Designing a nanobody against a Mycena rosella protein

The target is a bacteriophage T5 Orf172 DNA-binding domain-containing protein from Mycena rosella, possibly just one domain of it: MTYDQARLTRAILAPLSLSDCPGEIYAYWDRCRHLWKYGRSNNSRRRVGQWARQCGISRTDWHPIVWAVPFATKFDRTLHLYLKDMGLWAGRVKCAHHSCHRHHIEMFNIPKADGPILLERLVRKCVRRLGYQASSRRLWLGS

The starting binder is a nanobody: QVQLQESGGGLVQPGGSLRLSCAASGTIFSDDGVGWYRQAPGKERELVASIFSRDRPLYAESVEGRFTISRDNVKNTLYLQMNSLKPEDTAMYYCRDIDSDSWGQGTQVTVSS

Modelled complex:
Amino acid sequence: MTYDQARLTRAILAPLSLSDCPGEIYAYWDRCRHLWKYGRSNNSRRRVGQWARQCGISRTDWHPIVWAVPFATKFDRTLHLYLKDMGLWAGRVKCAHHSCHRHHIEMFNIPKADGPILLERLVRKCVRRLGYQASSRRLWLGS
Amino acid sequence: QVQLQESGGGLVQPGGSLRLSCAASGTIFSDDGVGWYRQAPGKERELVASIFSRDRPLYAESVEGRFTISRDNVKNTLYLQMNSLKPEDTAMYYCRDIDSDSWGQGTQVTVSS
Repeated sequence: MTYDQARLTRAILAPLSLSDCPGEIYAYWDRCRHLWKYGRSNNSRRRVGQWARQCGISRTDWHPIVWAVPFATKFDRTLHLYLKDMGLWAGRVKCAHHSCHRHHIEMFNIPKADGPILLERLVRKCVRRLGYQASSRRLWLGS
Repeated sequence: QVQLQESGGGLVQPGGSLRLSCAASGTIFSDDGVGWYRQAPGKERELVASIFSRDRPLYAESVEGRFTISRDNVKNTLYLQMNSLKPEDTAMYYCRDIDSDSWGQGTQVTVSS
């Protein structure tokens, strides 16, 4: 049917990259563009600080739950291909911060209220299709 | 292996309503990843509404508050209630089950004054 389904199937069936390792899948809201970013990191708490400094992303725009996964590259690629196949990819977008010239390519057209639940649903779908485990972690206990 | 058939499209005036139906046969709809897409002439196919959890639909911003997706697991049927229709909603509407990559043939919705 679509080239995206063929790419998704190939990504699911492909062997793990030799450099793949445990990590976390995180989500934050871009209030300027009204888009969600779903990304990966080996240390999401540190990533929160980095994006606050570099791109002005407020700590309060982060969903406080991240998903620990055994193969972060595999999960991230599979999750992003699902989102693209759903038609939710926003394309390449320029960073909103005035001093940043980066483009973001992992941004998605998902309403603000739906971002966290869609992430959870997609992680569960990836667990089912890939056969690996995932667990949730809270980034911090309060604020 | 799931076979999908849409119905309920037609010509309607702005502000009107339509209800689309998508009957599934051969097997049942997947538990999640079922939804409605649309394609206007000269545009890319876009997601309109999806059920990605038994109890939580997802909507495109352009239809939020006007459209309602629902499913009937006994009848194995997916619905899209479309209210307050606008000329911009004119498109071919497709039902999809993402896990099986199954599409219906589409039903035309035309909103014209």

The site is largely helical. On one side, the target's Q5, D85 and M86 meet the binder's CDR3 loop, and the backbone of M86 hydrogen-bonds to the binder's framework residue Y37. On the other, the target's P111, D114, I117 and L118 meet CDR2, while its K125 pairs with acids from CDR1 and CDR3. Residues are numbered sequentially along each chain, without an antibody numbering scheme.

All structures and effects on binding here are computed predictions, and none is measured. Each design mutates the working design, the best so far, and is compared with it.

Should D101->G be considered a gain-of-binding mutation, given that the binder's D101, in CDR3, rests against the target's Q5? Yes, it is predicted to gain binding, and it becomes the working design. Glycine only grazes Q5, but the binder's framework now reaches the target's Y3, through a backbone hydrogen bond from R45 and packing from W103. Removing the side chain may let this edge of the nanobody settle closer.

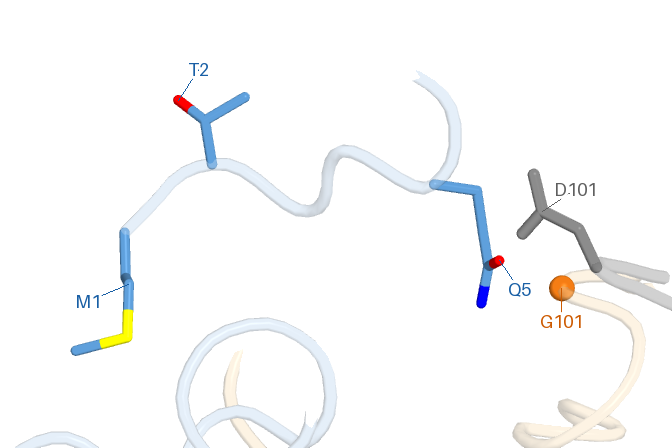
D101->G beside the target's M1, T2 and Q5, with the old side chain gray, the new one orange and target residues blue. Only one of the repeated predictions is pictured each time, with dashes for its possible hydrogen bonds; the text follows the consensus of the predictions, so the two can differ.

In which direction do L58->V, Y59->L and R96->Q push binding? In CDR2, L58 packs against the target's P111 and Y59 brushes it, while R96 in CDR3 holds the target's D85 by a salt bridge and a hydrogen bond to its backbone. The prediction is steeply downward, with no reliable bound structure. Glutamine cannot replace arginine's charge, a plausible cause, though the CDR2 mutations may contribute.

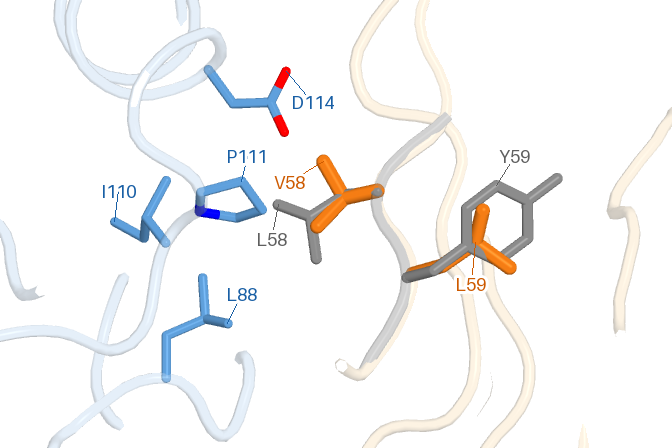
L58->V and Y59->L, overlaid on the earlier pose, with the target's L88, I110, P111 and D114.

Is a design with D32->Y, R96->S and I98->Y expected to keep, gain or lose binding? D32 in CDR1 forms a salt bridge with the target's R121, R96 forms one with the target's D85, and the backbone of I98 in CDR3 hydrogen-bonds to the target's Q5. It is likely to lose a great deal, and no convincing complex emerges. Removing both charge pairs while adding two bulky rings may be more than the interface can absorb.

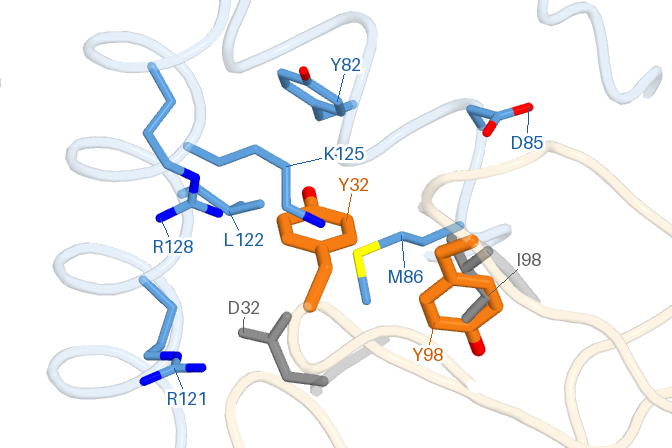
I98->Y and D32->Y, overlaid on the earlier pose, with the target's Y82, D85, M86, R121 and K125.

What happens to binding with D32->N alone, at the aspartate that pairs with the target's R121? It likely goes down. Asparagine makes only a glancing contact with the target's K125, and the binder's F52 loses a backbone hydrogen bond to R121. Because asparagine is nearly the same shape as aspartate, the negative charge appears to be what matters beside this basic helix.

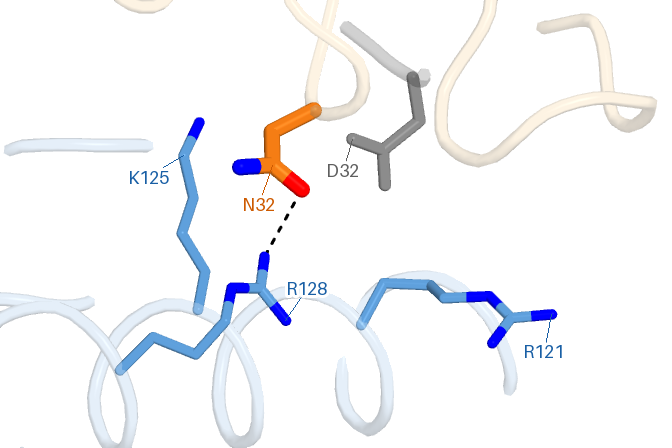
D32->N with the target's R121, K125 and R128.

Before D32->Q, F52->H and R56->I go on an order sheet, do they hurt binding? D32 pairs with the target's R121. In CDR2, F52 lies against the target's D114, I117 and L118, and R56 bridges to D114 while packing on I117. Yes, predicted binding suffers badly, and the binder's placement becomes uncertain. Two charges disappear and a more polar ring faces a hydrophobic patch, any of which could be costly.

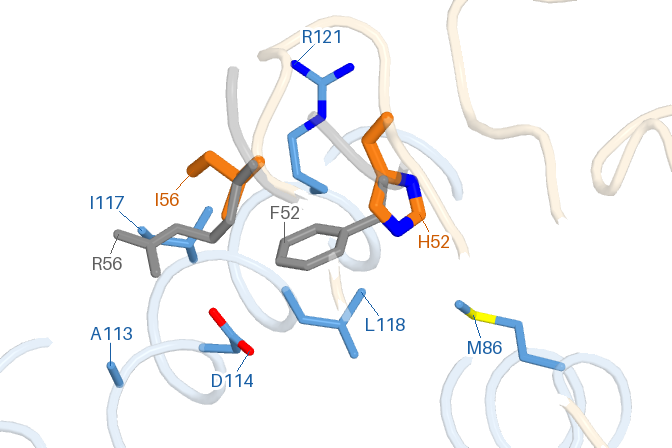
F52->H and R56->I, overlaid on the earlier pose, with the target's D114, I117, L118 and R121.

Where does a design with F52->V, R56->H and D99->N land relative to the working design? F52 and R56 cover the target's helix around D114 and I117, and D99 in CDR3 forms a salt bridge with the target's K125. It is predicted to land far below, without a dependable pose. Valine offers much less surface than phenylalanine, and neither histidine nor asparagine is likely to preserve the charge pair it inherits.

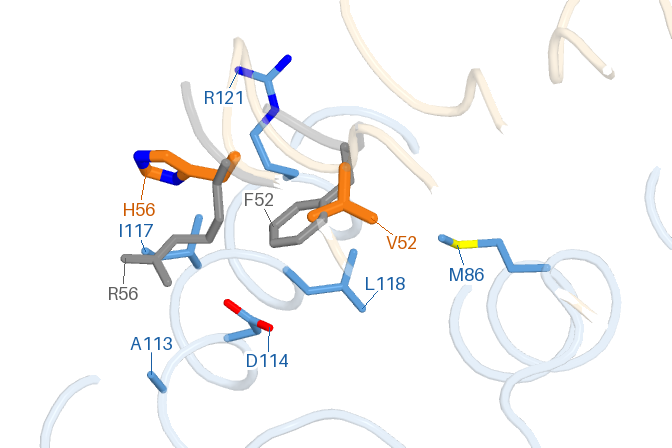
F52->V and R56->H, overlaid on the earlier pose, with the target's D114, I117, L118 and R121.

Should R56->S, Y59->L and D99->N count as a gain in binding? R56 and D99 pair with the target's D114 and K125 respectively, and Y59 lightly touches the target's P111. No, a large loss is predicted, with no trustworthy docking. F52 is intact here, so its ring is apparently not enough when these three residues change.

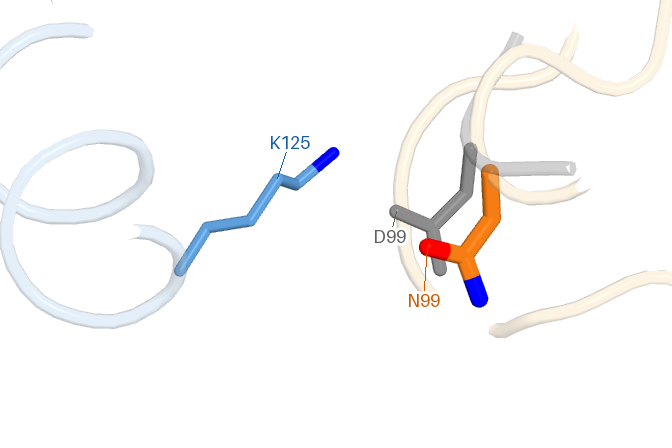
D99->N, overlaid on the earlier pose, with the target's K125.

Which way do F52->L, R56->K and R96->K push binding? F52 covers the target's I117 and L118, and the two arginines pair with the target's D114 and D85. The prediction points sharply downward, and no clear binding arrangement is found. These mutations preserve charge and hydrophobic character, so shape probably matters too. Lysine lacks arginine's broad hydrogen-bonding head, and leucine lacks a flat ring.

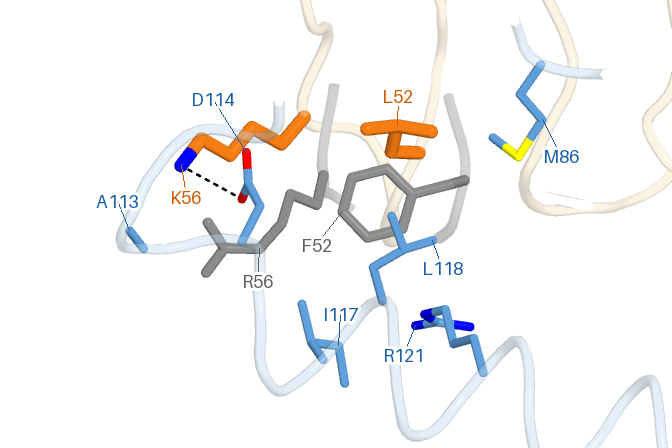
F52->L and R56->K with the target's D114, I117, L118 and R121.

Would G33->F, F52->Y and I98->M keep, gain or lose binding? G33 in CDR1 has no consistent contact, F52 sits on the target's D114, I117 and L118, and I98 bonds to the target's Q5 through its backbone. The design is likely to gain binding, and it takes over as the working design with all three mutations.

The binder's F33 now packs against the target's M86. Y52 keeps the ring's packing and adds a hydrogen bond to the target's D114, while M98 keeps the Q5 bond and reaches the target's Y82, M86 and K125. The binder's D32 also gains a salt bridge to K125, although R56 loses its bridge to D114. Fuller packing around M86 and the new hydrogen bond are both plausible contributors, and their effects cannot be separated.

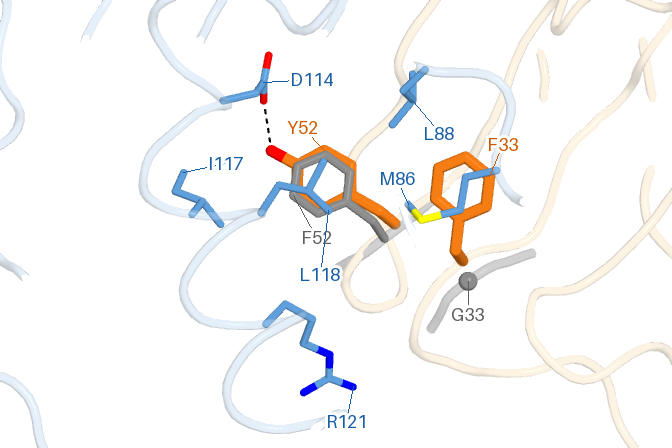
F52->Y and G33->F with the target's M86, L88, D114, I117 and L118.

What becomes of binding with D32->N, R56->L and L58->A? D32 now pairs with the target's R121, K125 and R128, R56 packs against the target's I117, and L58 against its P111 and D114. Binding likely falls a long way. N32 and A58 make no lasting contact, and L56 rests on D114. The binder's F33 picks up the target's L118 and R121, but R45 and R96 lose their contacts with the target's Y3, and M98 leaves its Y82. The binder seems to shift once these supports are removed.

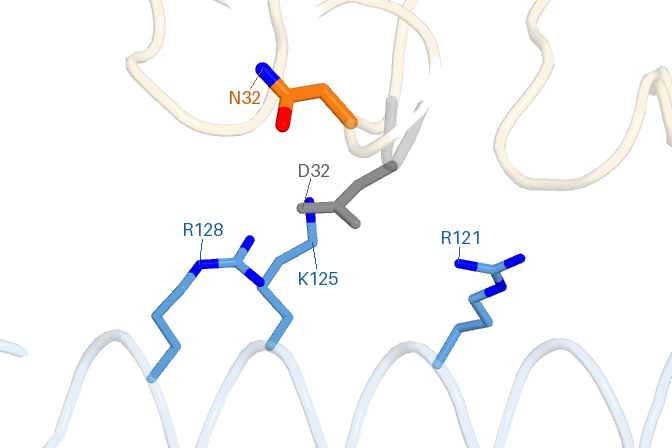
D32->N with the target's R121, K125 and R128.

Would ordering D31->T, S100->Y and G101->Y mean weaker binding? D31 in CDR1 grazes the target's R121, while in CDR3, S100 has no regular partner and G101 skims the target's Q5. Yes, binding is predicted to be much weaker, and the complex cannot be modelled with confidence. The old contacts are too sparse to explain this, though two tyrosines could crowd the target's first helix or reshape CDR3.

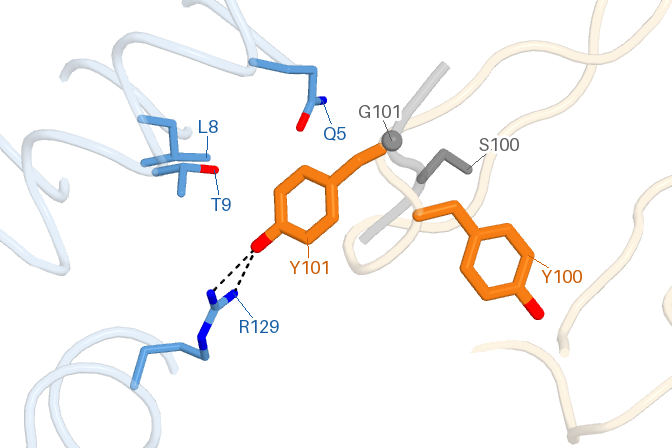
G101->Y and S100->Y with the target's Q5, L8, T9 and R129.

Where does R56->T land, replacing only the arginine that lies against the target's I117? Its predicted binding is far below that of the working design. Threonine hardly reaches the target's D114, the I117 packing is gone, and the binder's R96 loses contact with the target's Y3. R56 has no salt bridge in this working design, so its long reach probably matters, perhaps along with a looser attraction to D114.

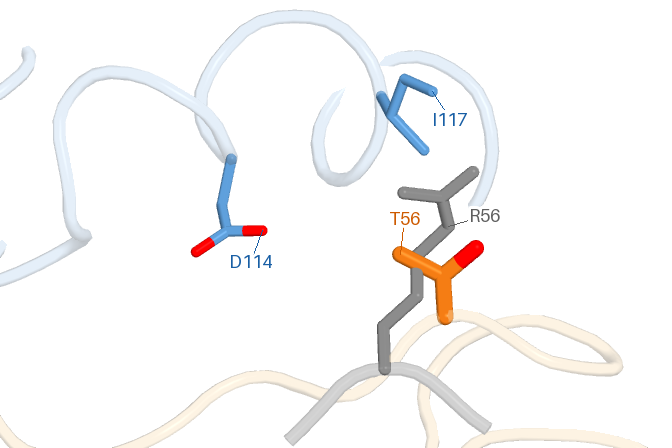
R56->T with the target's D114 and I117.

Do D31->Y, F33->A and R56->F make a gain-of-binding design? D31 brushes the target's R121, F33 packs against its M86, and R56 against its I117. No, a heavy loss is predicted, with no settled pose. Alanine gives up the ring on M86 and phenylalanine removes the positive charge near D114, but neither can be singled out.

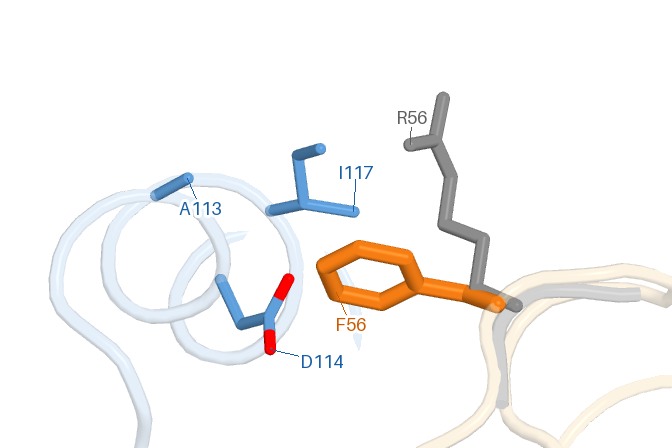
R56->F with the target's A113, D114 and I117.

In which direction do D32->N, S53->A and R56->Y move binding? D32 pairs with the target's R121, K125 and R128, S53 in CDR2 just touches R121, and R56 lies on the target's I117. The predicted move is far downward. Y56 looks well connected, hydrogen-bonding to the target's D114 and A113 backbone and packing on D114 and I117, and the binder's F33 gains the target's L122 and K125. However, N32 and A53 have no stable contacts, Y52 loses D114, and M98 loses the target's Y82. The new contacts apparently cannot repay the lost ones, and the two tyrosines may compete for D114.

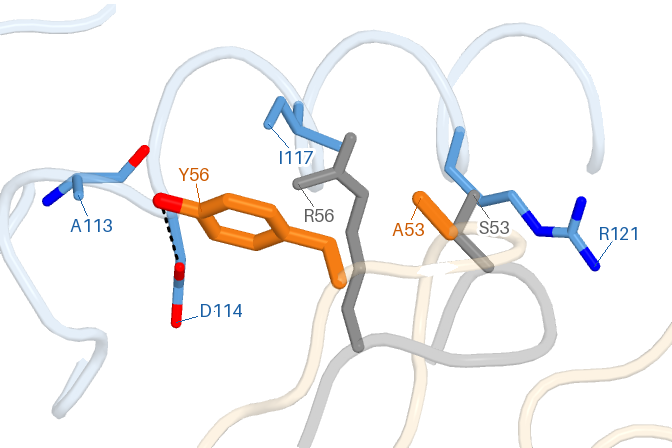
R56->Y and S53->A with the target's A113, D114, I117 and R121.

Are D32->E, S53->Y and M98->Q expected to keep, gain or lose binding? D32 bridges to the target's R121, K125 and R128, S53 grazes R121, and M98 packs on the target's Y82, M86 and K125 while its backbone bonds to Q5. They are likely to gain binding, and all three pass into the working design.

E32 keeps the salt bridges to R121 and R128, and Y53 packs against R121. Q98 retains the contacts with Q5 and M86 and adds a hydrogen bond to the target's D85. The binder's R56 recovers its bridge to the target's D114, while R45 and R96 stop packing on the target's Y3. The gain may come from keeping the acid while adding a ring along an arginine and a polar partner for D85, though no mutation is tested alone.

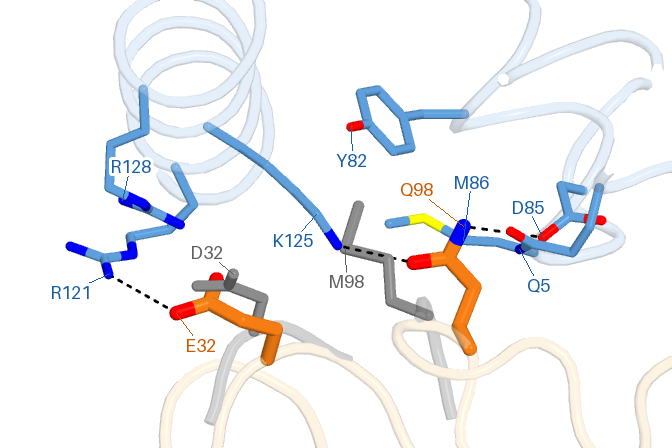
M98->Q and D32->E with the target's Q5, D85, M86, R121 and R128.

What happens to binding with F33->N, at the ring that covers the target's M86? It likely drops sharply, and no credible complex is predicted. A polar amide is a poor partner for methionine. Earlier designs manage with glycine here, so asparagine may be actively unfavorable, or the interface may have come to depend on the ring.

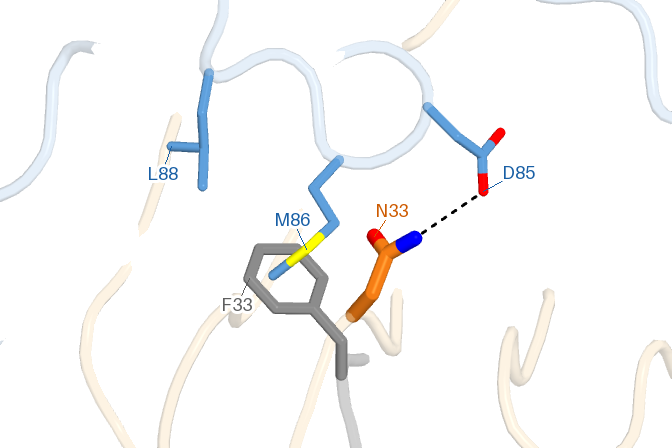
F33->N with the target's D85, M86 and L88.

Before F33->Y, Y53->S and G101->R are ordered, should we expect them to hurt binding? F33 packs on the target's M86, Y53 lies along its R121, and G101 lightly touches its Q5. Yes, predicted binding suffers greatly, and the binder has no well-defined position. Serine at 53 works in earlier designs, so suspicion falls more on the added hydroxyl near M86 or the bulk at 101, though this remains an inference.

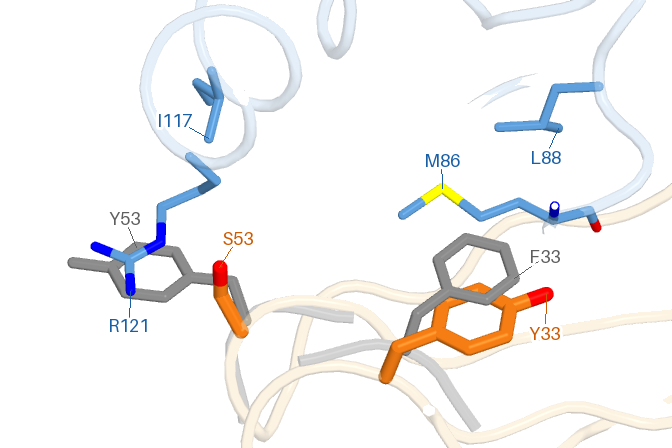
F33->Y and Y53->S, overlaid on the earlier pose, with the target's M86, L88, I117 and R121.

The best design overall carries D32->E, G33->F, F52->Y, S53->Y, I98->Q and D101->G. Its interface is modelled with confidence, and it is predicted to bind far better than the starting nanobody: QVQLQESGGGLVQPGGSLRLSCAASGTIFSDEFVGWYRQAPGKERELVASIYYRDRPLYAESVEGRFTISRDNVKNTLYLQMNSLKPEDTAMYYCRDQDSGSWGQGTQVTVSS

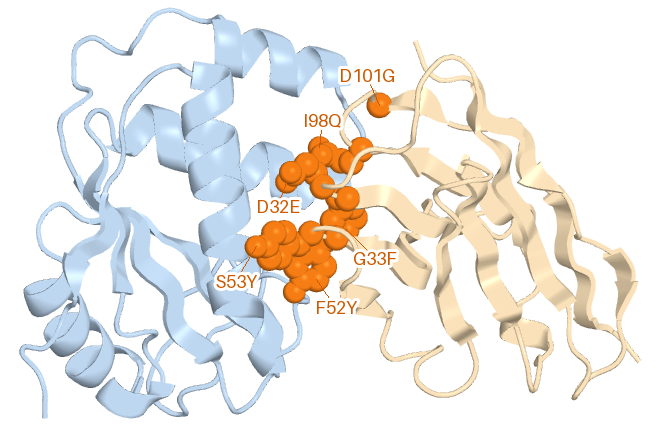
The final complex, with the target pale blue, the binder pale orange and the side chains that differ from the start as orange spheres.

For this target, the predictions favor a binder that covers two hydrophobic patches and matches the charges around them. The target's M86 takes phenylalanine at binder position 33, supported by Y37 and a long side chain at 98, where glutamine also reaches the target's D85. The target's I117 and L118 take an aromatic ring at 52, with tyrosine adding a bond to D114. The target's basic helix favors an acid at binder position 32 for R121 and R128, accepts tyrosine at 53, and pairs its K125 with the binder's D99. Arginines at 56 and 96 answer the target's D114 and D85. At the edges, the binder's L47 and L58 meet the target's L88 and P111, and glycine at 101 appears to let the framework approach the target's Y3.

The clearest things to avoid, each predicted from a single mutation, are neutralizing position 32 with asparagine, putting asparagine at 33, and shortening R56 to threonine. The predictions also disfavor replacing R96 or D99, shrinking the ring at 52, and adding bulk at 101, although that evidence comes only from designs with several mutations at once.